# Mutating a nanobody against ribosomal silencing factor RsfS

The target, RsfS from Jeotgalibaca ciconiae: MDKQIGGNNILNSEEILEVVVKAADDKLAEDIMVLDVRGLTSLGDYFVVMNGRNERQMGAIIDGIVEAAHKNKIAIKNQEGKDSGSWTLLDLTDVIVHVFSSSDRSYYNLEKLWSDAPLVDISGMVSE

The starting nanobody, numbered sequentially along its chain: EVQLVESGGGLVQAGGSLRLSCVASGINIEFSILAWYRQPPGNERDWVATIFGDIKNYADSVKGRFTVSRDNAKNTLYLQMNSLEPEDTATYYCWDVSRNIWGQGTLVTVSS

Folding the sequences together gives this model.
């Protein structure tokens, strides 16, 4: 694993995850949850779910992640749903990001999904 | 046009099995959070199962009897229902939770 950031180094999936979470946290994304899906699916290494309080904050979160990805030379393979105002998918190859724009409890069923999921401790990636 | 279409419902005797399908068109469900809900006659919709990637969760009432799965190549969500009971009688709906899109439902009737 190459830890060097100078030059044209390719980030591994854990480094990409850290970039994403820190960028989202900088934009005050809420309820950031990370699932370690290595060995469970071939779709990627990490699934990241988060909320914005409203459509405007959701947009700021997405733009922050995209800008951070560009600065770190992380490829964005696909982006879906940006104009919906309720949900956006960012496909960063090994890290798949779901951003929801909701302040209600419409996602209460997602809590049951987490009960069986291998969550990643992200406390070292977010501010206070 | 985006659609979710359920099929595979019908009449089955208690103890029997059915497999429900939900075919998506106009979207790719590969990264979707997907769920099955059911609405018994005269009642509210109840959660049955959720799948996200290959991570699955089930309502207690169906755990061990029902299995949710997906086939991304066919853009299809499945619900395998075994050991059916009369209380499983309901209209079953698939839901793309990510996009908040519901199917039209398929009726399952379990006779004693």
């Amino acid at each position: 694993m190459d830890k060097q950031i100078g030059g044209n180094n390719i980030l591994n999936s854990e480094e990409i995850l850290e970039v994403v979470v820190k960028a989202a946290d900088d934009k005050l994304a809420e309820d950031i949850m990370v699932l370690d899906v290595r060995g469970l699916t071939s779709l990627g290494d990490y699934f990241v779910v988060m909320n914005g309080r409203n459509e405007r904050q959701m947009g700021a979160i997405i733009d922050g992640i995209v800008e951070a990805a560009h600065k770190n030379k992380i490829a964005i393979k696909n982006q879906e749903g940006k104009d919906s105002g309720s949900w956006t998918l960012l496909d960063l190859t090994d890290v798949i990001v779901h951003v929801f724009s909701s302040s209600d409890r419409s996602y209460y069923n997602l809590e049951k999904l987490w009960s069986d999921a291998p969550l990643v401790d992200i406390s070292g990636m977010v501010s206070e | 046009e985006v659609q979710l279409v359920e099929s595979g419902g019908g009449l089955v005797q208690a103890g029997g099995s059915l497999r429900l399908s939900c075919v998506a068109s106009g979207i790719n469900i590969e990264f979707s959070i997907l769920a099955w809900y059911r609405q018994p006659p005269g009642n509210e919709r109840d959660w049955v199962a959720t799948i996200f990637g290959d991570i699955k969760n089930y309502a207690d009432s169906v755990k061990g009897r029902f299995t949710v799965s997906r086939d991304n190549a066919k853009n299809t969500l499945y619900l395998q229902m075994n050991s059916l009971e009369p209380e499983d009688t309901a209209t079953y709906y698939c839901w793309d939770v990510s996009r908040n899109i519901w199917g039209q439902g398929t009726l399952v009737t379990v006779s004693s």

All structures and binding outcomes described here were computational predictions, and none was measured in an experiment.

## CDR2 and its neighboring loops

The first mutant was D54N/I55M, in the binder's CDR2. D54 lay against the target's loop residues L40 and T41, and I55 against L40. The mutant ranked lower than the starting design, which remained the running best. No reliable complex emerged, so it was unclear whether removing the charge or lengthening the hydrophobic side chain mattered more.

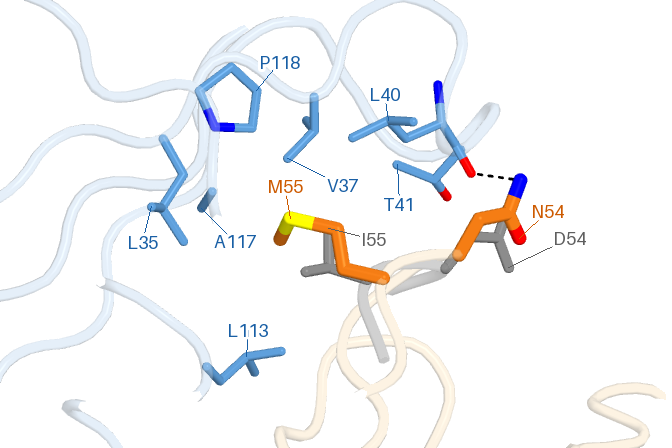
D54N/I55M near target L40 and T41, with old side chains in gray, new ones in orange and target residues in blue. Throughout, dashed lines are the polar contacts of just the one model drawn; only those that persist from model to model count as bonds in the text.

F52M/I55V/S98E changed CDR2 and CDR3 together. The binder's F52 nestled among the target's L35, F47, V49, H98 and W114, while I55 touched target L40 and S98 touched target W87. The calculation strongly disfavored this mutant and could not place it with confidence. A flexible methionine might have filled that largely hydrophobic site less well than a ring, though the other mutations could also have been responsible.

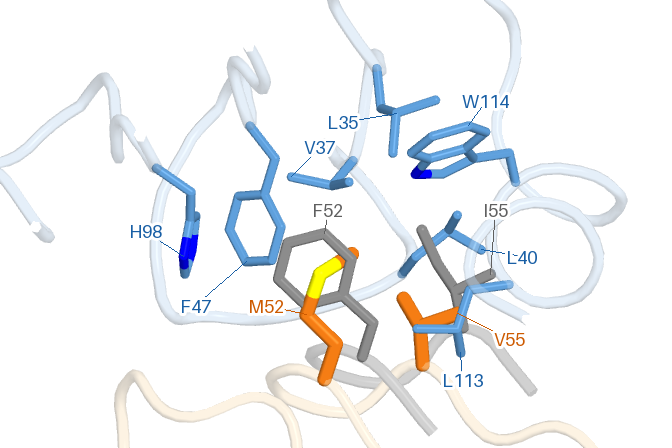
F52M and I55V with target L35, L40, F47, H98 and W114.

D54M/S98F put hydrophobic side chains in place of the binder's aspartate beside target L40 and T41 and its serine beside target W87. It was predicted to be very harmful. Phenylalanine can stack against tryptophan, but only with enough room and a suitable angle, and no dependable model showed it doing so here.

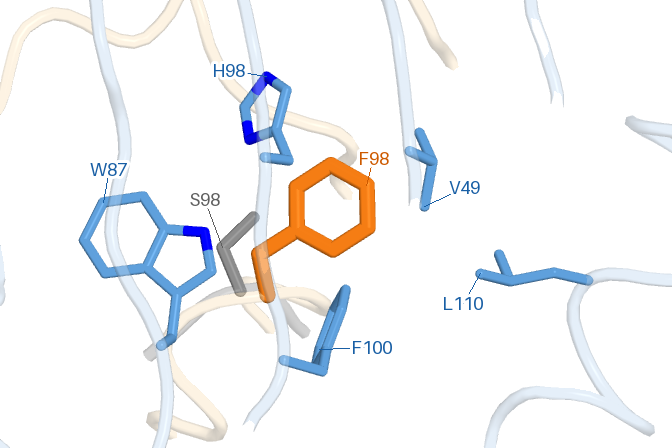
S98F with target W87, H98 and F100.

E30K/F31V/N57H reached into CDR1. The binder's E30 rested on target L43, and F31 covered target L43, L89 and I96 while its backbone hydrogen-bonded to target H98. In CDR2, N57 hydrogen-bonded to target S115 and the backbone of K112. This mutant ranked far lower, with its binding mode unresolved. It had reversed a charge, shrunk a hydrophobic side chain and replaced a hydrogen-bonding amide, and any of these might have been costly.

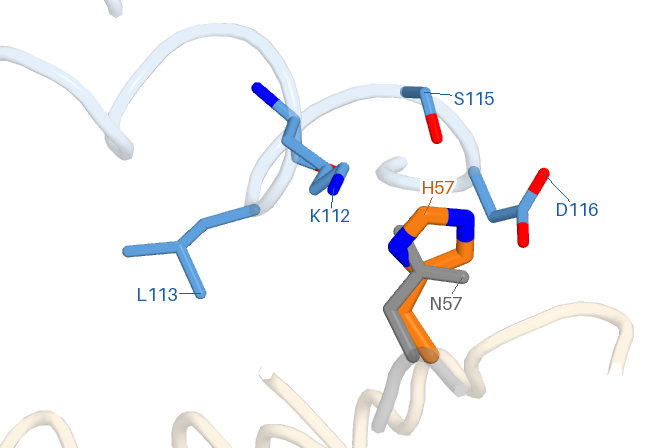
N57H with target K112, L113, S115 and D116.

## CDR3 and CDR1 along the target's helices and strands

In N28T/E30D/V97M, the binder's N28 had no lasting contact with the target, E30 lay on target L43, and V97 in CDR3 only grazed target F100 and L110. The calculation favored the mutant, and it became the running best. T28 still made no stable contact and D30 only brushed L43, but M97 settled against L110 on a target helix. Methionine's longer reach toward this hydrophobic surface was a plausible explanation, although the mutation was not tested alone.

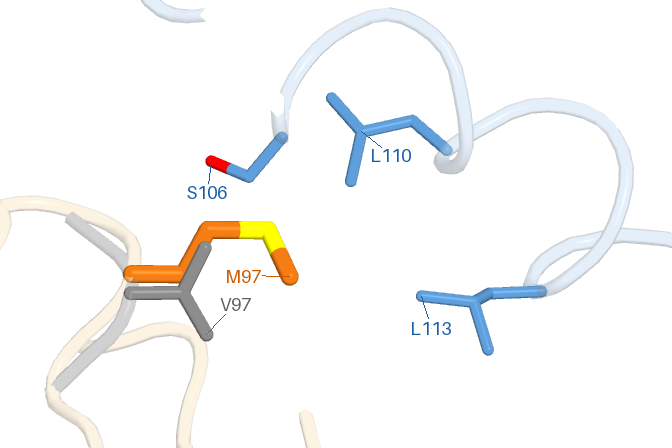
V97M with target S106, L110 and L113.

S98M changed only the binder's serine next to target W87. It was expected to reduce affinity sharply, and it gave no trustworthy complex. Because this was a single mutation, the result belonged to position 98. A long side chain probably fitted poorly there, even one hydrophobic enough to suit a tryptophan neighbor.

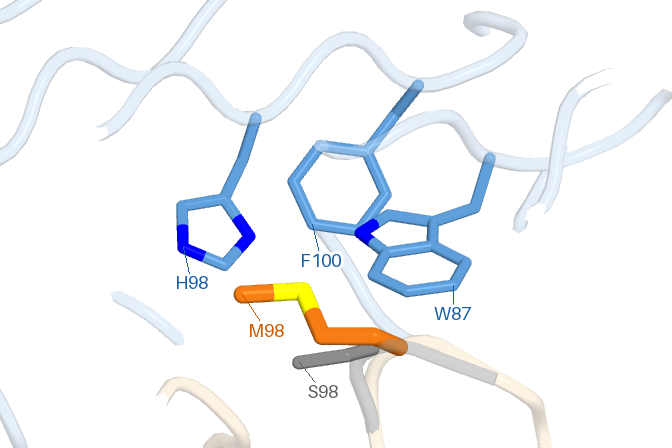
S98M with target W87, H98 and F100.

I55F/W95R/S98F altered the binder's I55, now against target L35, L40 and P118, along with W95 against target S106 and S98 against target W87. It ranked far below the running best. Without a credible model the causes could not be separated, but the mutant again put bulk at position 98, and it also traded a broad aromatic surface for a charge at 95.

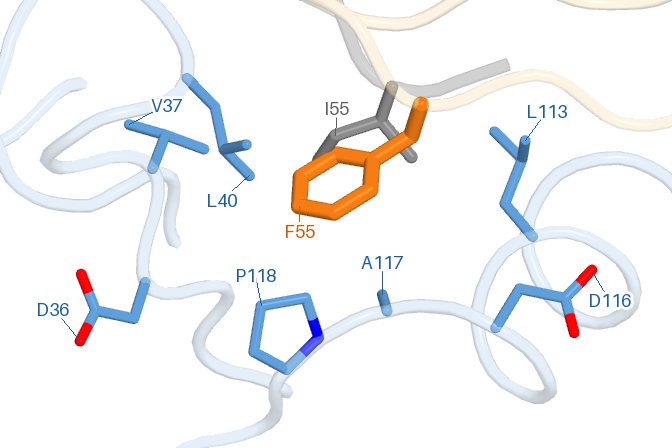
I55F with target V37, L40, L113 and P118.

Next came F31L/G53A. The binder's F31 sat on the hydrophobic patch of target L43, L89 and I96, and G53 in CDR2 hardly reached target F47. This pair was predicted to be helpful and was carried forward. L31 kept L43, I96 and the backbone hydrogen bond to target H98, while A53 pressed against target V37 and F47. Alanine's methyl group may have filled a small gap left by glycine, with leucine an adequate substitute for the ring, but neither mutation was made separately.

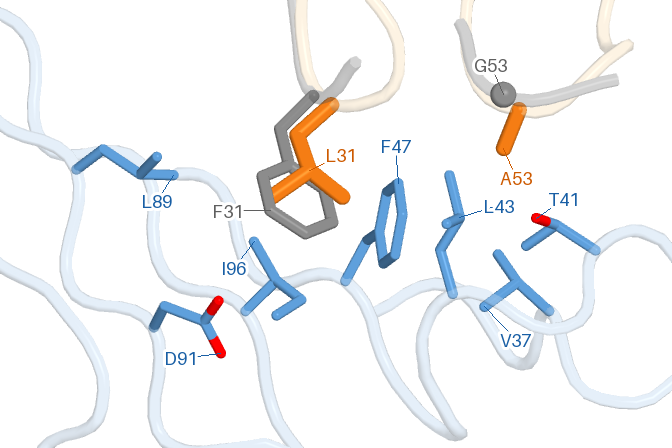
F31L/G53A with target V37, L43, F47, L89 and I96.

D54L/S98M replaced the binder's D54, by then only skimming target L40, and S98, still against target W87. The calculation heavily disfavored it and found no convincing arrangement of the two proteins. S98M alone had behaved the same way, so this said little about leucine at 54.

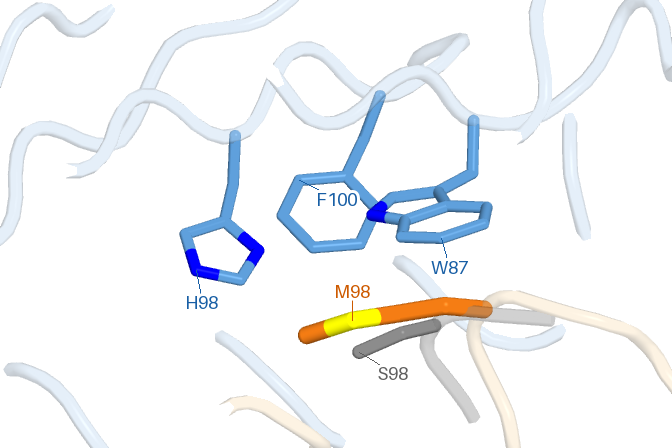
S98M with target W87, H98 and F100.

S98P placed a proline in the binder at the same spot beside target W87. The mutant ranked higher and became the running best. P98 touched both W87 and target F100, while the binder's I33 lost its contact with F100. Proline's compact ring likely offered these aromatic residues a nonpolar surface without projecting far, and it may also have stiffened CDR3 in a useful shape.

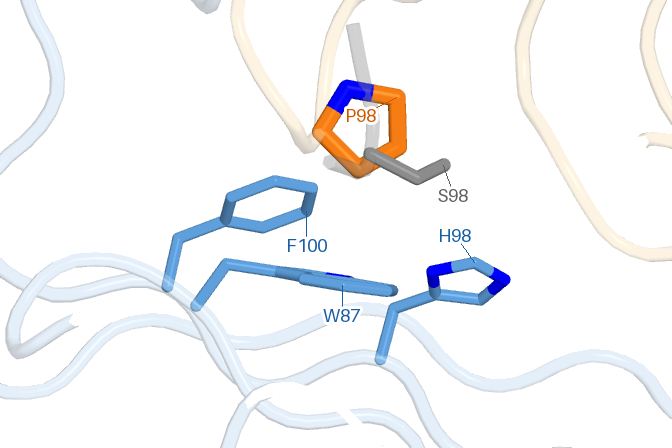
S98P with target W87, H98 and F100.

A53V/P98Y enlarged the binder's A53, which touched target V37 and F47, and P98, which touched target W87 and F100. It was expected to reduce affinity greatly. V53 kept F47 but exchanged V37 for target L40 and T41, and Y98 added packing and a hydrogen bond with target H98. Meanwhile the binder's L31 lost its backbone bond to H98, its framework W47 left target K112, and its I55 left target P118. The larger side chains appeared to have shifted the nanobody, gaining local contacts at the expense of established ones.

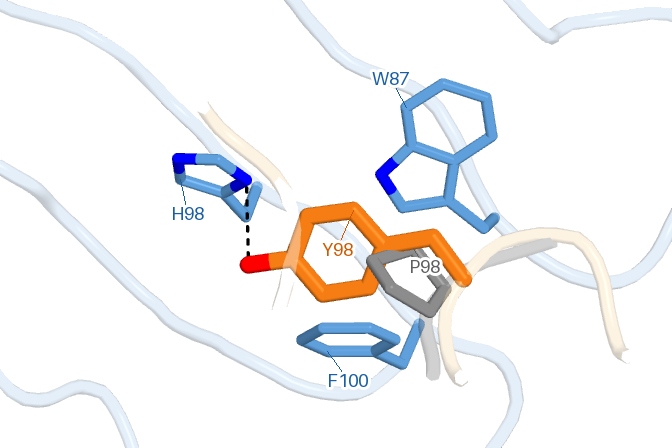
P98Y with target W87, H98 and F100.

## CDR1 and the surface around target F47

D30A/L31S/I33V trimmed the binder's CDR1. In the running best, D30 touched target L43 and I33 touched target L110, while L31 lay across target L43, F47, L89 and I96 with its backbone bonded to H98. The mutant ranked much lower and could not be positioned reliably. Serine could in principle keep a backbone bond, but it would cover little of that hydrophobic patch, making L31S a likely contributor.

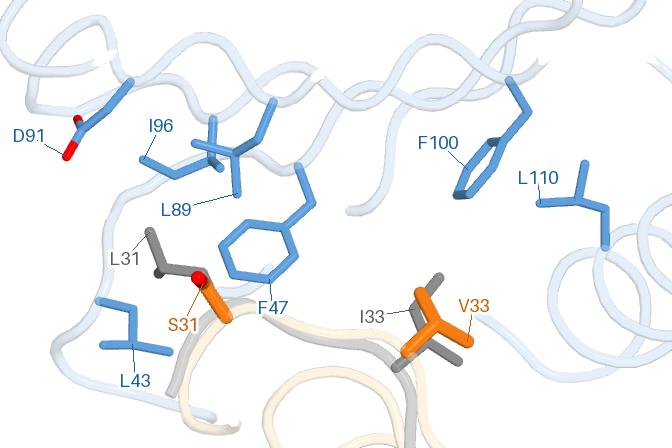
L31S and I33V with target L43, F47, L89, I96 and L110.

L31M/T50I/I55T changed the same leucine along with the binder's T50, against target L113, and I55, against target L40 and P118. It was predicted to be harmful. M31 retained L43, I96 and the backbone bond but lost F47 and L89, and T55 touched target A117 instead of its former partners. I50 added target K112, and the binder's I33 regained target F100. Those gains perhaps failed to offset the poorer hydrophobic coverage at 31 and 55.

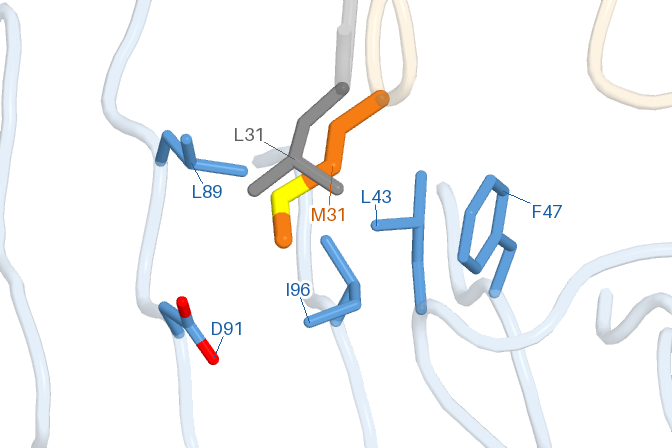
L31M with target L43, F47, L89 and I96.

L31F/D54V returned phenylalanine to the hydrophobic patch and replaced the binder's D54, which only glanced off target L40 and T41. The pair was predicted to be harmless, with no clear gain, so the running best was kept. F31 made leucine's contacts and also reached target D91. V54 rested on L40, but the binder's I55 lost L40 and its A53 lost target V37. Position 31 seemed to accept either leucine or phenylalanine, and the CDR2 contacts seemed mostly to have been redistributed.

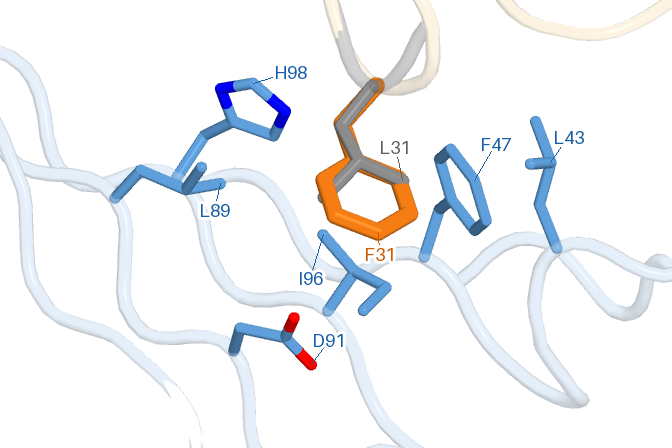
L31F with target L43, F47, L89, D91 and I96.

F52S removed the binder's ring from among target L35, F47, V49, H98, L113 and W114. This single mutation was strongly disfavored by the calculation. S52 hydrogen-bonded to W114 but made none of the old packing contacts. The binder's D54 gained packing and a hydrogen bond with target T41, while its N57 lost the bond to the backbone of target K112. The new polar contacts apparently could not make up for emptying a hydrophobic pocket.

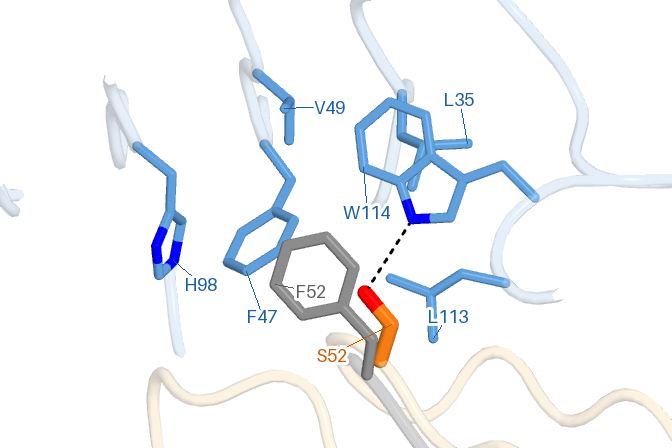
F52S with target L35, F47, V49, H98, L113 and W114.

## CDR3 and the residues around target F100

P98Q replaced the binder's proline against target W87 and F100. The mutant ranked far lower. Q98 kept both neighbors and hydrogen-bonded to target H98, but the binder's L31 lost its backbone bond to that histidine, F52 lost target V49, and A53 lost target V37. The tyrosine mutant had shown the same exchange at H98, suggesting that a long polar side chain at binder position 98 disturbed the seating of CDR1.

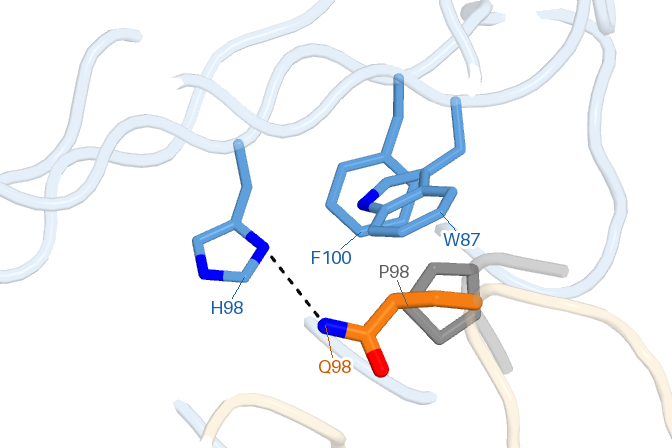
P98Q with target W87, H98 and F100.

M97I put a branched side chain where the binder's methionine touched target F100, S106 and L110. It ranked about level with the running best and was not adopted. I97 kept only S106, while the binder's I33 picked up F100. This neighbor may have compensated, which would mean that methionine's reach was not indispensable.

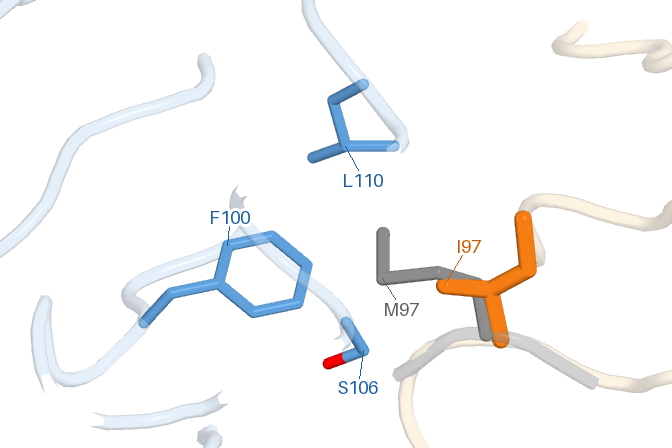
M97I with target F100, S106 and L110.

I33L/W95L/M97L put leucine at each of these nearby binder positions. I33 had touched target L110, W95 target S106, and M97 both of those and F100. The mutant was predicted to be very harmful. L33 covered F100 and L110, but L95 made no lasting contact and L97 touched target Y108 instead of methionine's partners. In the binder's CDR2, F52, A53 and I55 lost target L35, V37 and P118, respectively. Keeping the side chains hydrophobic was evidently not enough, perhaps because their shapes helped set the angle of the whole nanobody.

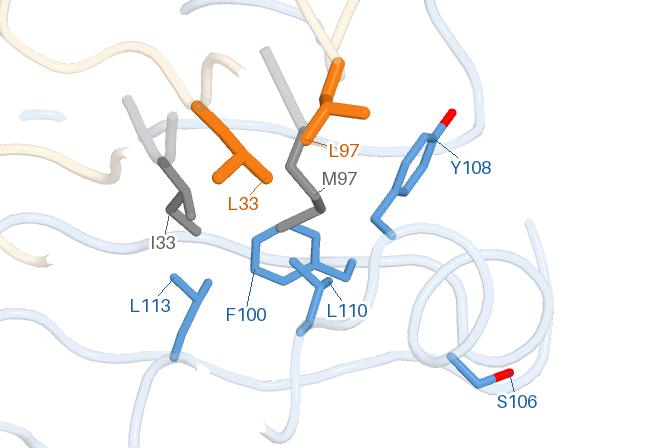
I33L and M97L with target F100, S106, Y108 and L110.

F52Y/M97V added a hydroxyl to the binder's ring in the pocket by target F47 and W114, and restored valine where M97 touched target F100, S106 and L110. It was expected to reduce affinity substantially. Y52 kept target F47, H98, L113 and W114 but lost L35 and V49, and V97 only brushed S106 and L110. The hydroxyl may have been unwelcome among those nonpolar side chains, though the shorter residue at 97 could have shared the responsibility.

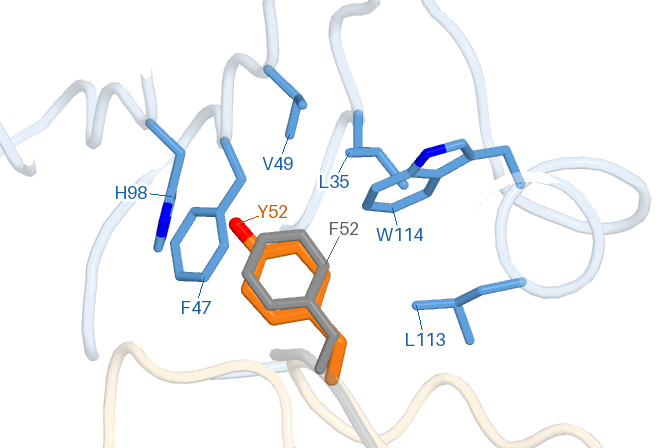
F52Y with target L35, F47, V49, H98, L113 and W114.

## The assembled interface

The overall best design carried N28T/E30D/F31L/G53A/V97M/S98P. It ranked far higher than the start, and its interface was modelled with moderate confidence.

Its sequence: EVQLVESGGGLVQAGGSLRLSCVASGITIDLSILAWYRQPPGNERDWVATIFADIKNYADSVKGRFTVSRDNAKNTLYLQMNSLEPEDTATYYCWDMPRNIWGQGTLVTVSS

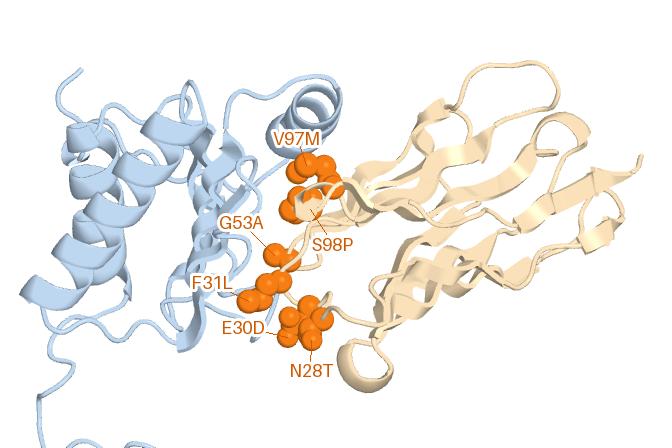
The final complex, with the target in pale blue, the binder in pale orange and side chains that differ from the start as orange spheres.

The predictions favored a binder that covered the hydrophobic faces of the target's strands and the adjoining helices. The clearest preferences were at binder positions 52 and 98. Phenylalanine at 52 filled the pocket of target L35, F47, V49, H98, L113 and W114, and every mutant that replaced it ranked far lower. At 98, a compact proline was favored over serine against target W87 and F100, while long or bulky residues were consistently disfavored.

Other preferences rested more on combined mutations. The calculation favored designs with leucine or phenylalanine at binder position 31, over target L43, L89 and I96, and a small alanine at 53, against target V37 and F47. Isoleucine at 55 suited target L40 and P118. Either methionine or isoleucine served at 97, with I33 and W95 alongside on target L110 and S106.

The best model also had polar links, from the binder's L31 backbone to target H98, N57 to the target K112 backbone, and framework Y37 to target N109, plus a salt bridge from binder R99 to target E80. Their individual worth was not tested. The predictions argued against small polar residues on the hydrophobic patches, against bulk at binder position 98, and against new hydrogen bonds that came at the cost of the surrounding fit.